The target is the DUF1851 domain-containing protein from Mycobacteriaceae, and the binder is a 77-residue minibinder.

Target sequence: MTDYSRLTSSWSYWANLAHFQNVSVSTSCEDCSIRFASSDYSVHLRTEDTWWIIDTVDDRGQRNADAAKFSDYELTEKYLIWTWASLARSAIGAPPLGPGLYSQGFAPAVDAVEIRAGIYELQMGEERAVLVEPYATIFSHLLGKPVIEIEQMVRQGIE

Starting binder sequence: MKAIELFALLAAGSADDEDWKEFKKYSGSLLDIMIKAVKEGKEEGYDKESLKKIVTRFANLHGLEMYKSRILDEIDE

Predicted starting complex, target first:
């Protein structure tokens, strides 16, 4: 059984810092395992075969299906914590962390293959992710880091 | 430099130090700045697909995913 406690705490922290309204978490989702919801932005996390798949919903309710896919849950945690922190940093005017990582190009230790225009499959050992740019380049620098290190990174310059 | 031209450089990963200094001169929320860049791009004759690509890439880089439909609707307006 997957323990969602870290993601639930992270969603609450970052969504509230971003001033999102009606922040909630639900496992009563018919088409997903768990939904991290608000009036401003939501994430539906689901599994299909061996993949963890993320759909996003923007502030006008527009759904972006299959926004990201991960071979395991830990990678999914890294991606969601990073992206939620990025939204909150933008909301409070903190410096963005994405452009610096993006400008470095793909991390050397990660095998990156373009499987469709602007969509990459990343692989490091048995860990795999399918992401659009710029997230593919950015995540190549996060993939090998422990979740705790990513949590520390995204809090830099916020206080 | 026009806001949309600067955003295209930032979105492509082609921005140099002077481009980043120029970006820092903008005031207001990032959403307001993106709406301004869309309006300038339309005035300069950028086609809609080029504008959508630029602003989607920029939004993903700067933590603005929650506003994507707003910005895309501005392009179609």
């Amino acid at each position: 059984m997957t323990d969602y406690s870290r993601l639930t705490s992270s969603w609450s922290y970052w969504a509230n810092l971003a001033h999102f309204q009606n922040v909630s978490v639900s496992t009563s989702c018919e088409d997903c395992s768990i939904r991290f919801a608000s009036s401003d932005y939501s994430v539906h996390l689901r599994t299909e075969d061996t993949w963890w798949i993320i759909d996003t919903v923007d502030d006008r309710g527009q759904r972006n299906a299959d926004a990201a896919k991960f071979s395991d849950y830990e990678l999914t945690e890294k991606y969601l914590i990073w992206t939620w922190a990025s939204l909150a940093r933008s909301a409070i005017g903190a410096p963005p962390l994405g452009p610096g990582l993006y400008s470095q190009g793909f991390a050397p230790a990660v095998d990156a293959v373009e499987i469709r225009a602007g969509i990459y499959e990343l692989q490091m050992g048995e860990e795999r992710a399918v992401l659009v740019e710029p997230y593919a380049t950015i995540f190549s620098h996060l993939l090998g880091k422990p979740v705790i290190e990513i949590e520390q990174m995204v809090r830099q310059g916020i206080e | 430099m026009k806001a949309i031209e600067l955003f295209a450089l930032l979105a492509a990963g082609s921005a140099d130090d002077e481009d980043w200094k120029e970006f820092k001169k903008y005031s207001g929320s990032l959403l307001d700045i993106m709406i301004k860049a869309v309006k300038e791009g339309k005035e300069e004759g950028y086609d809609k697909e080029s504008l959508k690509k630029i602003v989607t890439r920029f939004a993903n880089l700067h933590g603005l995913e929650m506003y994507k439909s707003r910005i895309l609707d501005e392009i179609d307006e």

Everything here, structures and outcomes alike, is computed rather than measured: a model's judgement of how well the two chains bind.

## Step 1: L64A

The predicted effect of L64A on binding is favorable, so the substitution is carried forward. Residue 64 opens the binder's helix 5, where leucine only grazes the target's L87 and S90; alanine still brushes L87. Nearby, the binder's E65 shifts its packing from the target's Y135 to Y41. The leucine's bulk was probably earning little here, though the contacts do not fully explain a gain.

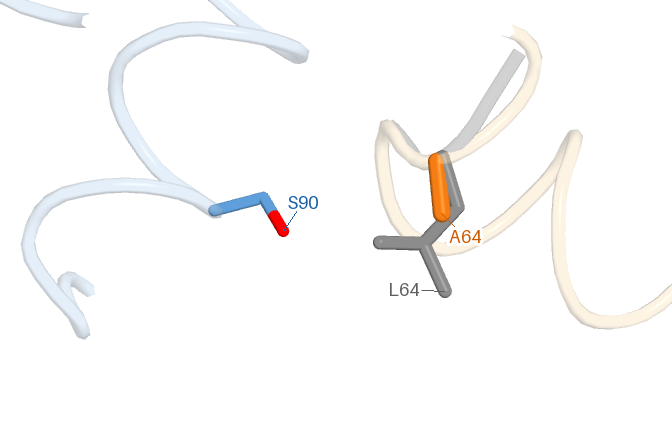
Close-up of L64A, with the old side chain in gray, the new one in orange and the target's S90 in blue. Here and below, any dashes link polar atoms that lie close in one sampled model; the discussion ignores those that don't recur across predictions.

## Step 2: K53S

Variant K53S has a lower predicted affinity for the target than the running best, which stays as it was. Position 53, in the binder's helix 4, has no steady target contact with either side chain. Elsewhere, the binder's L61 gains packing on the target's G98 and the backbone of G63 gains a hydrogen bond to S90, while R57 loses its packing on P134. This mixed picture does not explain the loss.

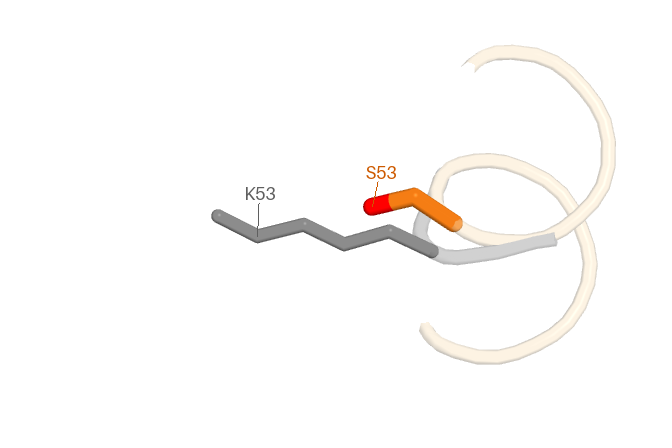
Close-up of K53S; no target residue is close enough to be drawn.

## Step 3: A11S, G13E, R57E and G63P

Set against the running best, the combination A11S, G13E, R57E and G63P is predicted to be far worse, and it is dropped. The binder also sits differently on the target. E13, in a loop, now packs on the target's S86, L87 and S90 and hydrogen-bonds to S90, where glycine merely grazed Y102. But position 57 in helix 4 gives up its hydrogen bond to Y102 and its packing on P134, leaving E57 just brushing T56 and N64. S11 shifts its light touch from Y102 to Y135, and P63 loses glycine's slight contacts. With four changes and a new pose, no single substitution can be blamed.

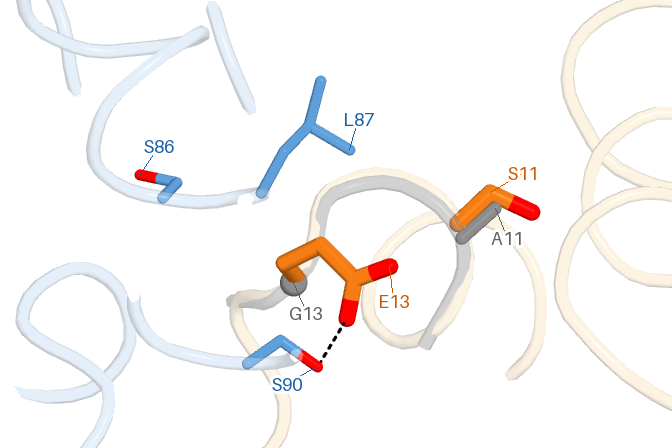
Close-up of G13E and A11S, the old binder laid onto the new pose, with the target's S86, L87 and S90.

## Step 4: S29K

Scored against the target, variant S29K shows a predicted loss in affinity, and the running best stands. Residue 29 lies in a binder loop, and neither the small serine nor the long, charged lysine makes steady contact with the target. The contacts offer no reason for the result.

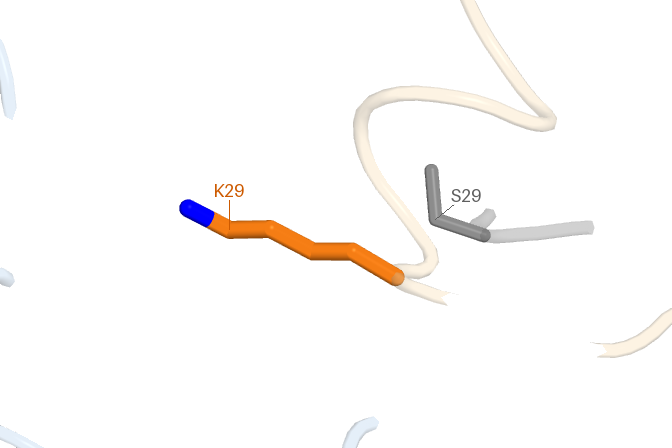
Close-up of S29K; no target residue is close enough to be drawn.

## Step 5: R70P

Bottom line on R70P: much poorer predicted binding, so arginine stays. In the running best, R70 on the binder's helix 5 forms a salt bridge with the target's D59 and packs on D59 and R60. With proline, the model finds no pose it can trust, so there are no new contacts to read. One likely factor is that proline has no positive charge to offer D59.

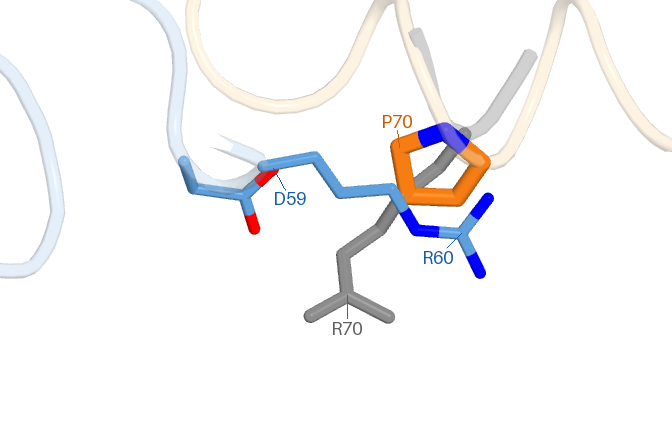
Close-up of R70P, the variant laid onto the earlier design's pose, with the target's D59 and R60.

## Step 6: L61F and Y67I

The predicted effect of L61F with Y67I on binding is strongly detrimental, and neither substitution is kept. Before the change, the binder's L61 in helix 4 packs on the target's Y102 and P134, while Y67 in helix 5 packs on D59. Afterward the predicted pose is unreliable. Phenylalanine may be too large for leucine's place, but the pair was tried together, so the fault could lie with either.

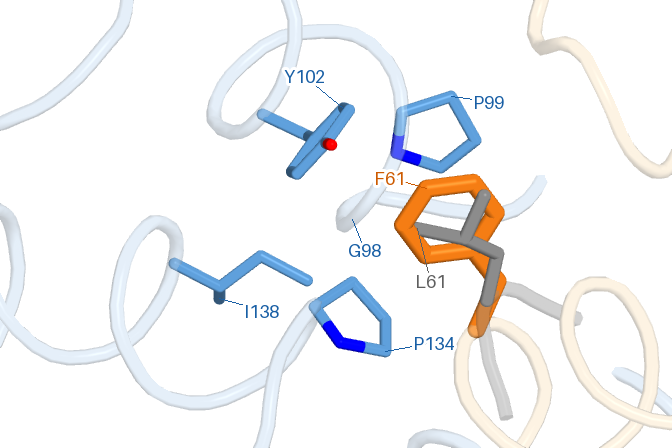
Close-up of L61F with the target's G98, P99, Y102, P134 and I138.

## Step 7: N60L, E65K, S69I and R70Q

The variant carrying N60L, E65K, S69I and R70Q has a far lower predicted affinity than the running best, which is retained. All four binder positions were in use: N60 packs on the target's P134 and Y135; E65 hydrogen-bonds to Y41 and Y135 and packs on Y41 and L87; S69 hydrogen-bonds to D58 through both backbone and side chain and packs on R60 and Q62; R70 pairs with D59. The variant yields no dependable pose. Swapping so many polar partners at once plausibly hurts, but the shares cannot be separated.

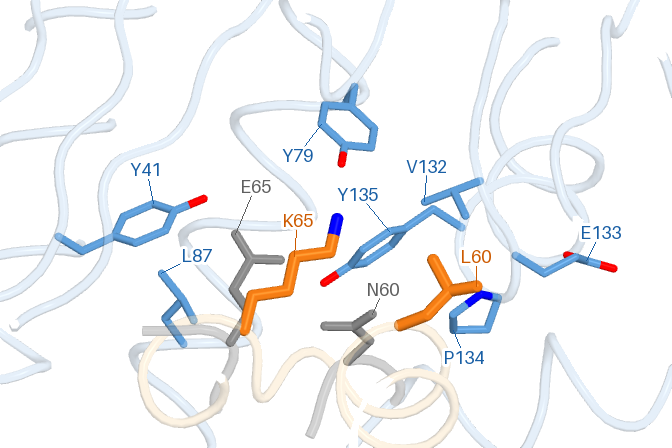
Close-up of N60L and E65K, the variant laid onto the earlier design's pose, with the target's Y41, Y79, L87, V132, E133, P134 and Y135.

## Step 8: L30S, R57K, S69K and R70Y

Against the running best, L30S, R57K, S69K and R70Y together are predicted to be far worse, and all four are set aside. L30 in the binder's helix 3 only skims the target's S90. R57 matters more on paper, with a hydrogen bond to Y102 and packing on P134, as do S69 at D58 and R70 at D59. The model cannot place the variant with confidence. Tyrosine at 70 lacks the charge that pairs with D59, which may contribute.

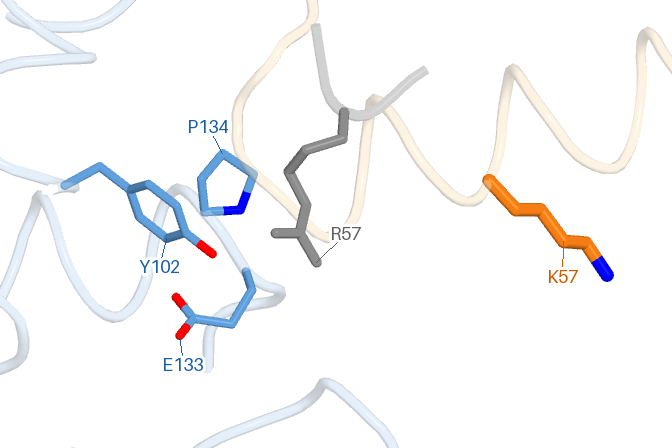
Close-up of R57K, the variant laid onto the earlier design's pose, with the target's Y102, E133 and P134.

## Step 9: N60H, L61I, A64Q and K68W

Scored against the target, the variant with N60H, L61I, A64Q and K68W shows a large predicted loss in affinity, so the running best remains. Yet its contacts look healthy. H60 keeps the packing on the target's P134 and Y135 and adds a backbone hydrogen bond to Y135; I61 adds G98 and P99 to Y102 and P134; Q64 hydrogen-bonds to S90. W68 grazes D58 just as lysine did, S69 gains hydrogen bonds to R60, and E65 stops packing on Y41. The contacts do not account for the drop: a longer contact list is not necessarily a better interface.

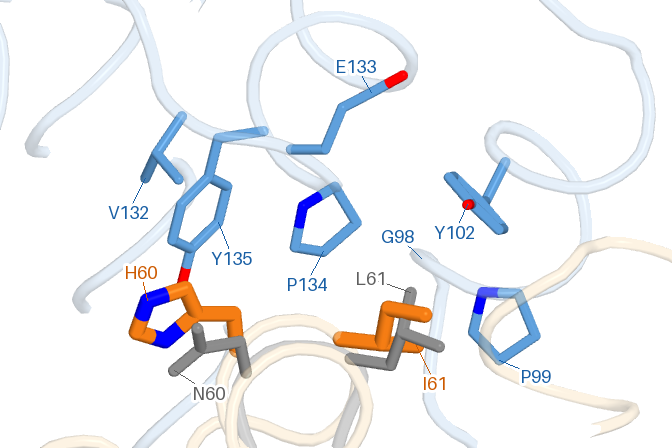
Close-up of L61I and N60H with the target's G98, P99, Y102, V132, E133, P134 and Y135.

## Step 10: S69D

Bottom line on S69D: much poorer predicted binding, and serine is kept. This substitution stands alone, so the result belongs to it. The binder's S69 hydrogen-bonds to the target's D58 and packs on R60 and Q62; with aspartate, no trustworthy pose emerges. A likely reason is repulsion, since aspartate sets a second negative charge beside D58.

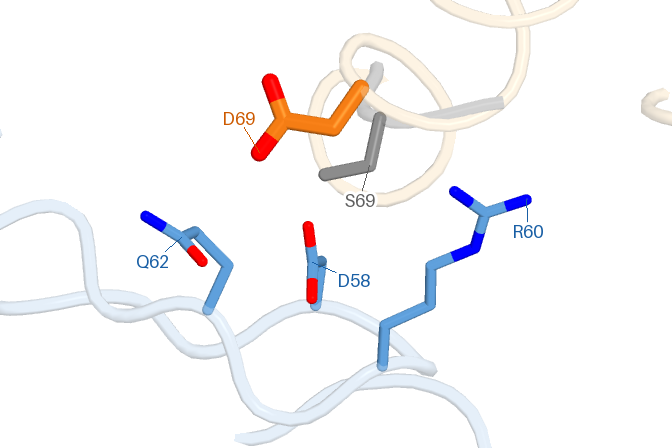
Close-up of S69D with the target's D58, R60 and Q62.

## Step 11: G63H

The predicted effect of G63H on binding is strongly detrimental, and glycine stays. Residue 63 sits in the loop between the binder's helices 4 and 5, lightly touching the target's S86, L87 and S90. Histidine leaves the model without a firm pose. Glycine has no side chain, so the much larger histidine may simply lack room.

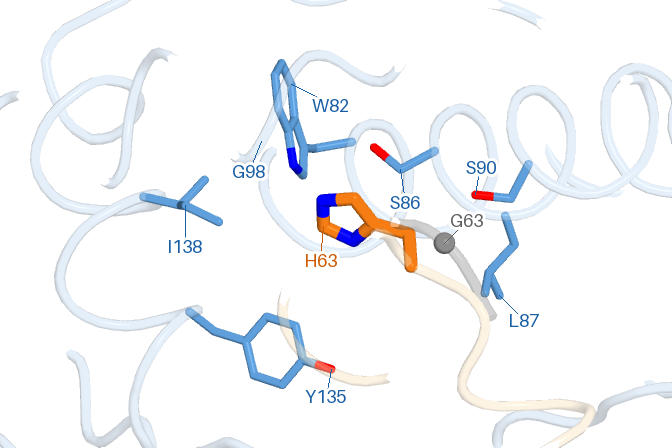
Close-up of G63H with the target's W82, S86, L87, S90, G98, Y135 and I138.

## Step 12: R57E, E65T, Y67E and S69I

The variant with R57E, E65T, Y67E and S69I has a far lower predicted affinity than the running best, and none of the four is adopted. They replace binder residues that meet the target at Y102 and P134 (R57), Y41, L87 and Y135 (E65), D59 (Y67), and D58, R60 and Q62 (S69). The predicted arrangement becomes uncertain. Glutamate at 67 would bring negative charge toward D59, a plausible problem, but one among several changes.

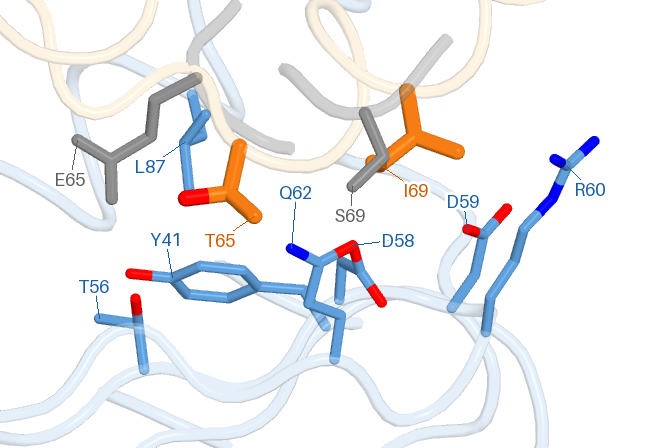
Close-up of E65T and S69I with the target's Y41, T56, D58, D59, R60, Q62 and L87.

## Step 13: D19L, E44A, E65K and M66I

Compared with the running best, D19L, E44A, E65K and M66I together are predicted to be far worse, and the set is rejected. The binder's D19 and E44 have no steady target contact to lose. E65 does, at Y41, L87 and Y135, and so does M66, which packs on the target's F20, Y41 and L87 and shares a backbone-to-backbone hydrogen bond with D59. No clear pose survives. Suspicion falls on 65 and 66, but nothing here separates them.

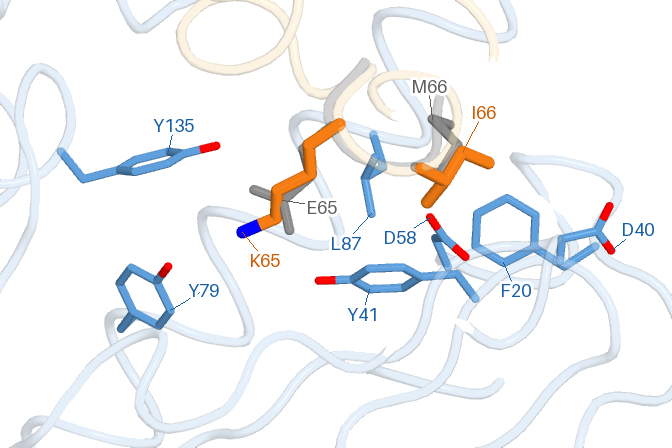
Close-up of M66I and E65K with the target's F20, D40, Y41, D58, Y79, L87 and Y135.

## Step 14: M66A and R70E

Scored against the target, the variant with M66A and R70E shows a large predicted loss in affinity; the running best is unchanged. Alanine is much smaller than the methionine that fills in against the target's F20, Y41 and L87, and glutamate reverses the charge that R70 presents to D59. The model is left unsure of the pose. Like charges at 70 and D59 probably repel, though M66A may matter as much.

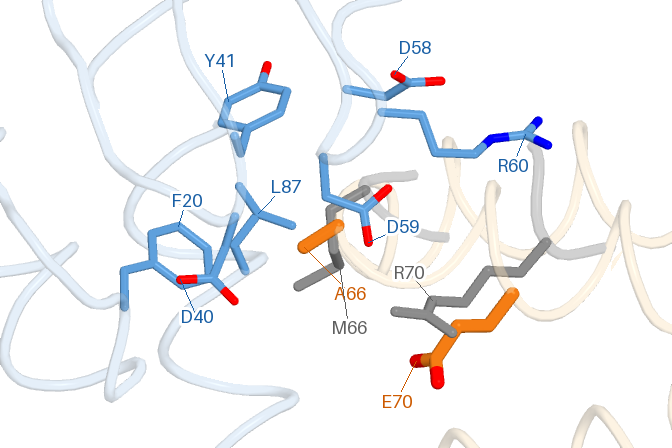
Close-up of M66A and R70E with the target's F20, D40, Y41, D58, D59, R60 and L87.

## Step 15: H62N and E65Q

Bottom line on H62N with E65Q: improved predicted binding, so both enter the running best. N62, in the binder's helix 4, keeps the backbone hydrogen bond to the target's S90. Q65 still packs on Y41 and L87 and hydrogen-bonds to Y135, but loses the hydrogen bond to Y41. The backbone of A11 gains one to Y102. Glutamine, neutral but polar, can evidently fill much of glutamate's role in the model; which substitution brings the gain is unknown.

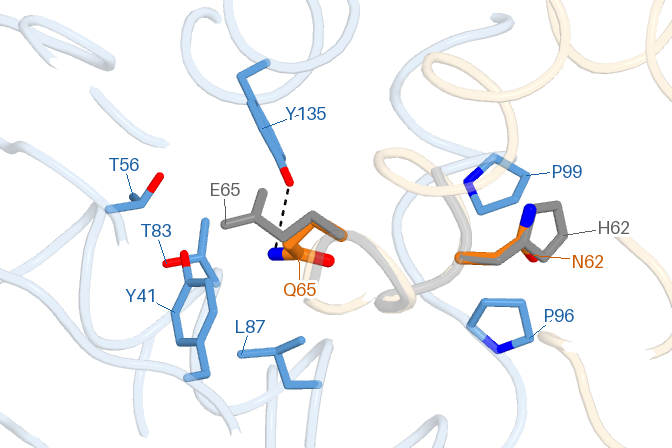
Close-up of E65Q and H62N with the target's Y41, T56, T83, L87, P96, P99 and Y135.

## Step 16: F23V, R57F, N60K and Q65E

The predicted effect of F23V, R57F, N60K and Q65E on binding is favorable, and all four are carried forward. F57 trades arginine's hydrogen bond to the target's Y102 for packing on Y102, E133 and P134. K60 packs on V132 as well as P134 and Y135, and V23 now packs on P99. E65, glutamate again, holds Y135 but leaves Y41 and L87. The binder's W20 adds Y102 and S103, and N62 reaches P96. Lost are the backbone hydrogen bonds of A11 and N62 and Y67's packing on D59. Broader nonpolar contact may explain the gain, without crediting any one change.

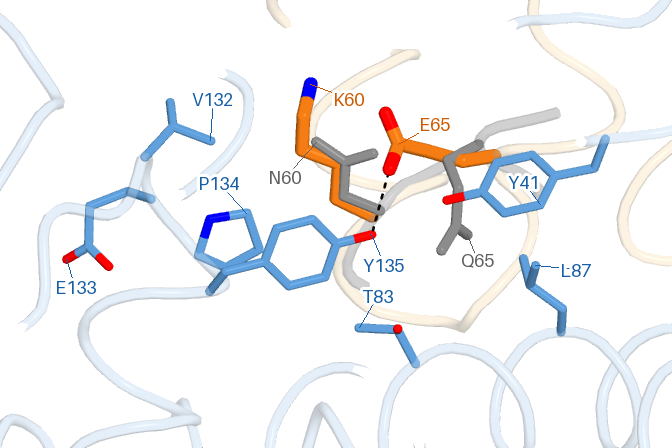
Close-up of Q65E and N60K with the target's Y41, T83, L87, V132, E133, P134 and Y135.

## Step 17: F57Q

Variant F57Q has a lower predicted affinity than the running best, so phenylalanine stays. Q57 regains a hydrogen bond to the target's Y102 and still packs on P134, but E133 is lost. The binder's W20 also lets go of Y102 and S103, and V23 of P99, while N62 and Y67 recover their earlier contacts with S90 and D59. Polar glutamine probably covers this largely nonpolar patch less well than an aromatic ring.

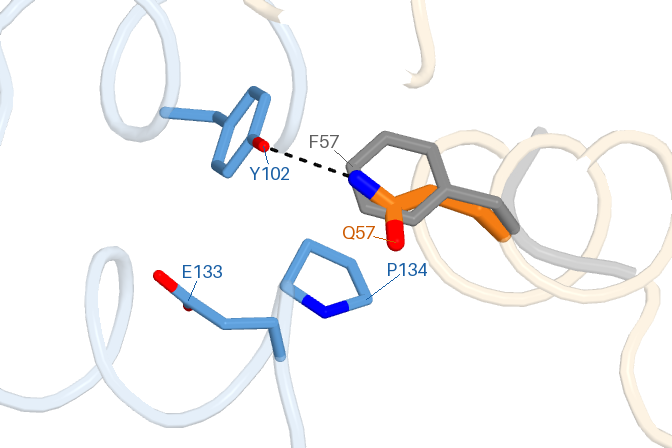
Close-up of F57Q with the target's Y102, E133 and P134.

## The overall best

The best design is the one from step 16, predicted to bind far better than the start. It differs from it by F23V, R57F, N60K, H62N and L64A.

Final binder sequence: MKAIELFALLAAGSADDEDWKEVKKYSGSLLDIMIKAVKEGKEEGYDKESLKKIVTFFAKLNGAEMYKSRILDEIDE

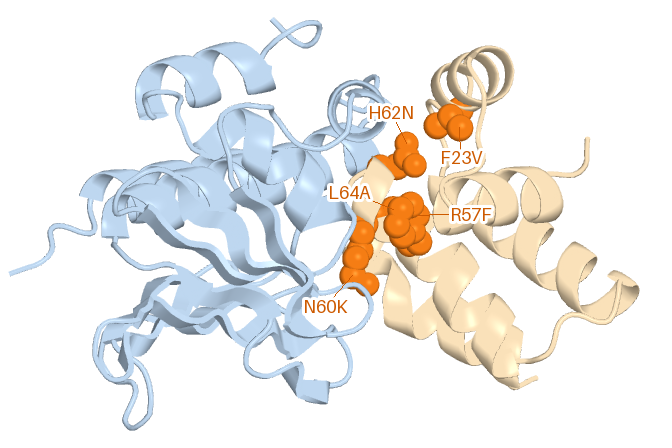
The whole final complex, target in pale blue and binder in pale orange, with the side chains that differ from the start as orange spheres.

## What this target wants from a binder

The predictions favor a nonpolar face on the binder's helices 2 and 4, set against the target's P99, Y102 and P134. W20, V23, F57 and L61 supply it. Position 57 has the clearest support, since phenylalanine outdoes glutamine there in a single swap. Lysine at 60 is compatible with this patch, but was never tested alone.

Helix 5 needs more specific side chains. Serine at 69 should stay small and uncharged: aspartate alone is heavily penalized, and isoleucine and lysine appear only in failed combinations. At 65, glutamate and glutamine both work beside Y135, while lysine and threonine occur only in losing sets. Methionine at 66 fills the space near F20, L87 and A91; its replacements also failed only in company. Arginine at 70 is best kept, as every alternative fared badly, though it makes no listed contact in the final interface. D73 pairs with the target's R60 and was never varied.

Avoid bulk at G63, where histidine alone is costly, and avoid adding negative charge near D58 and D59. Alanine suits position 64. Finally, treat residues away from the interface with care: K53S and S29K both lose predicted affinity without touching the target.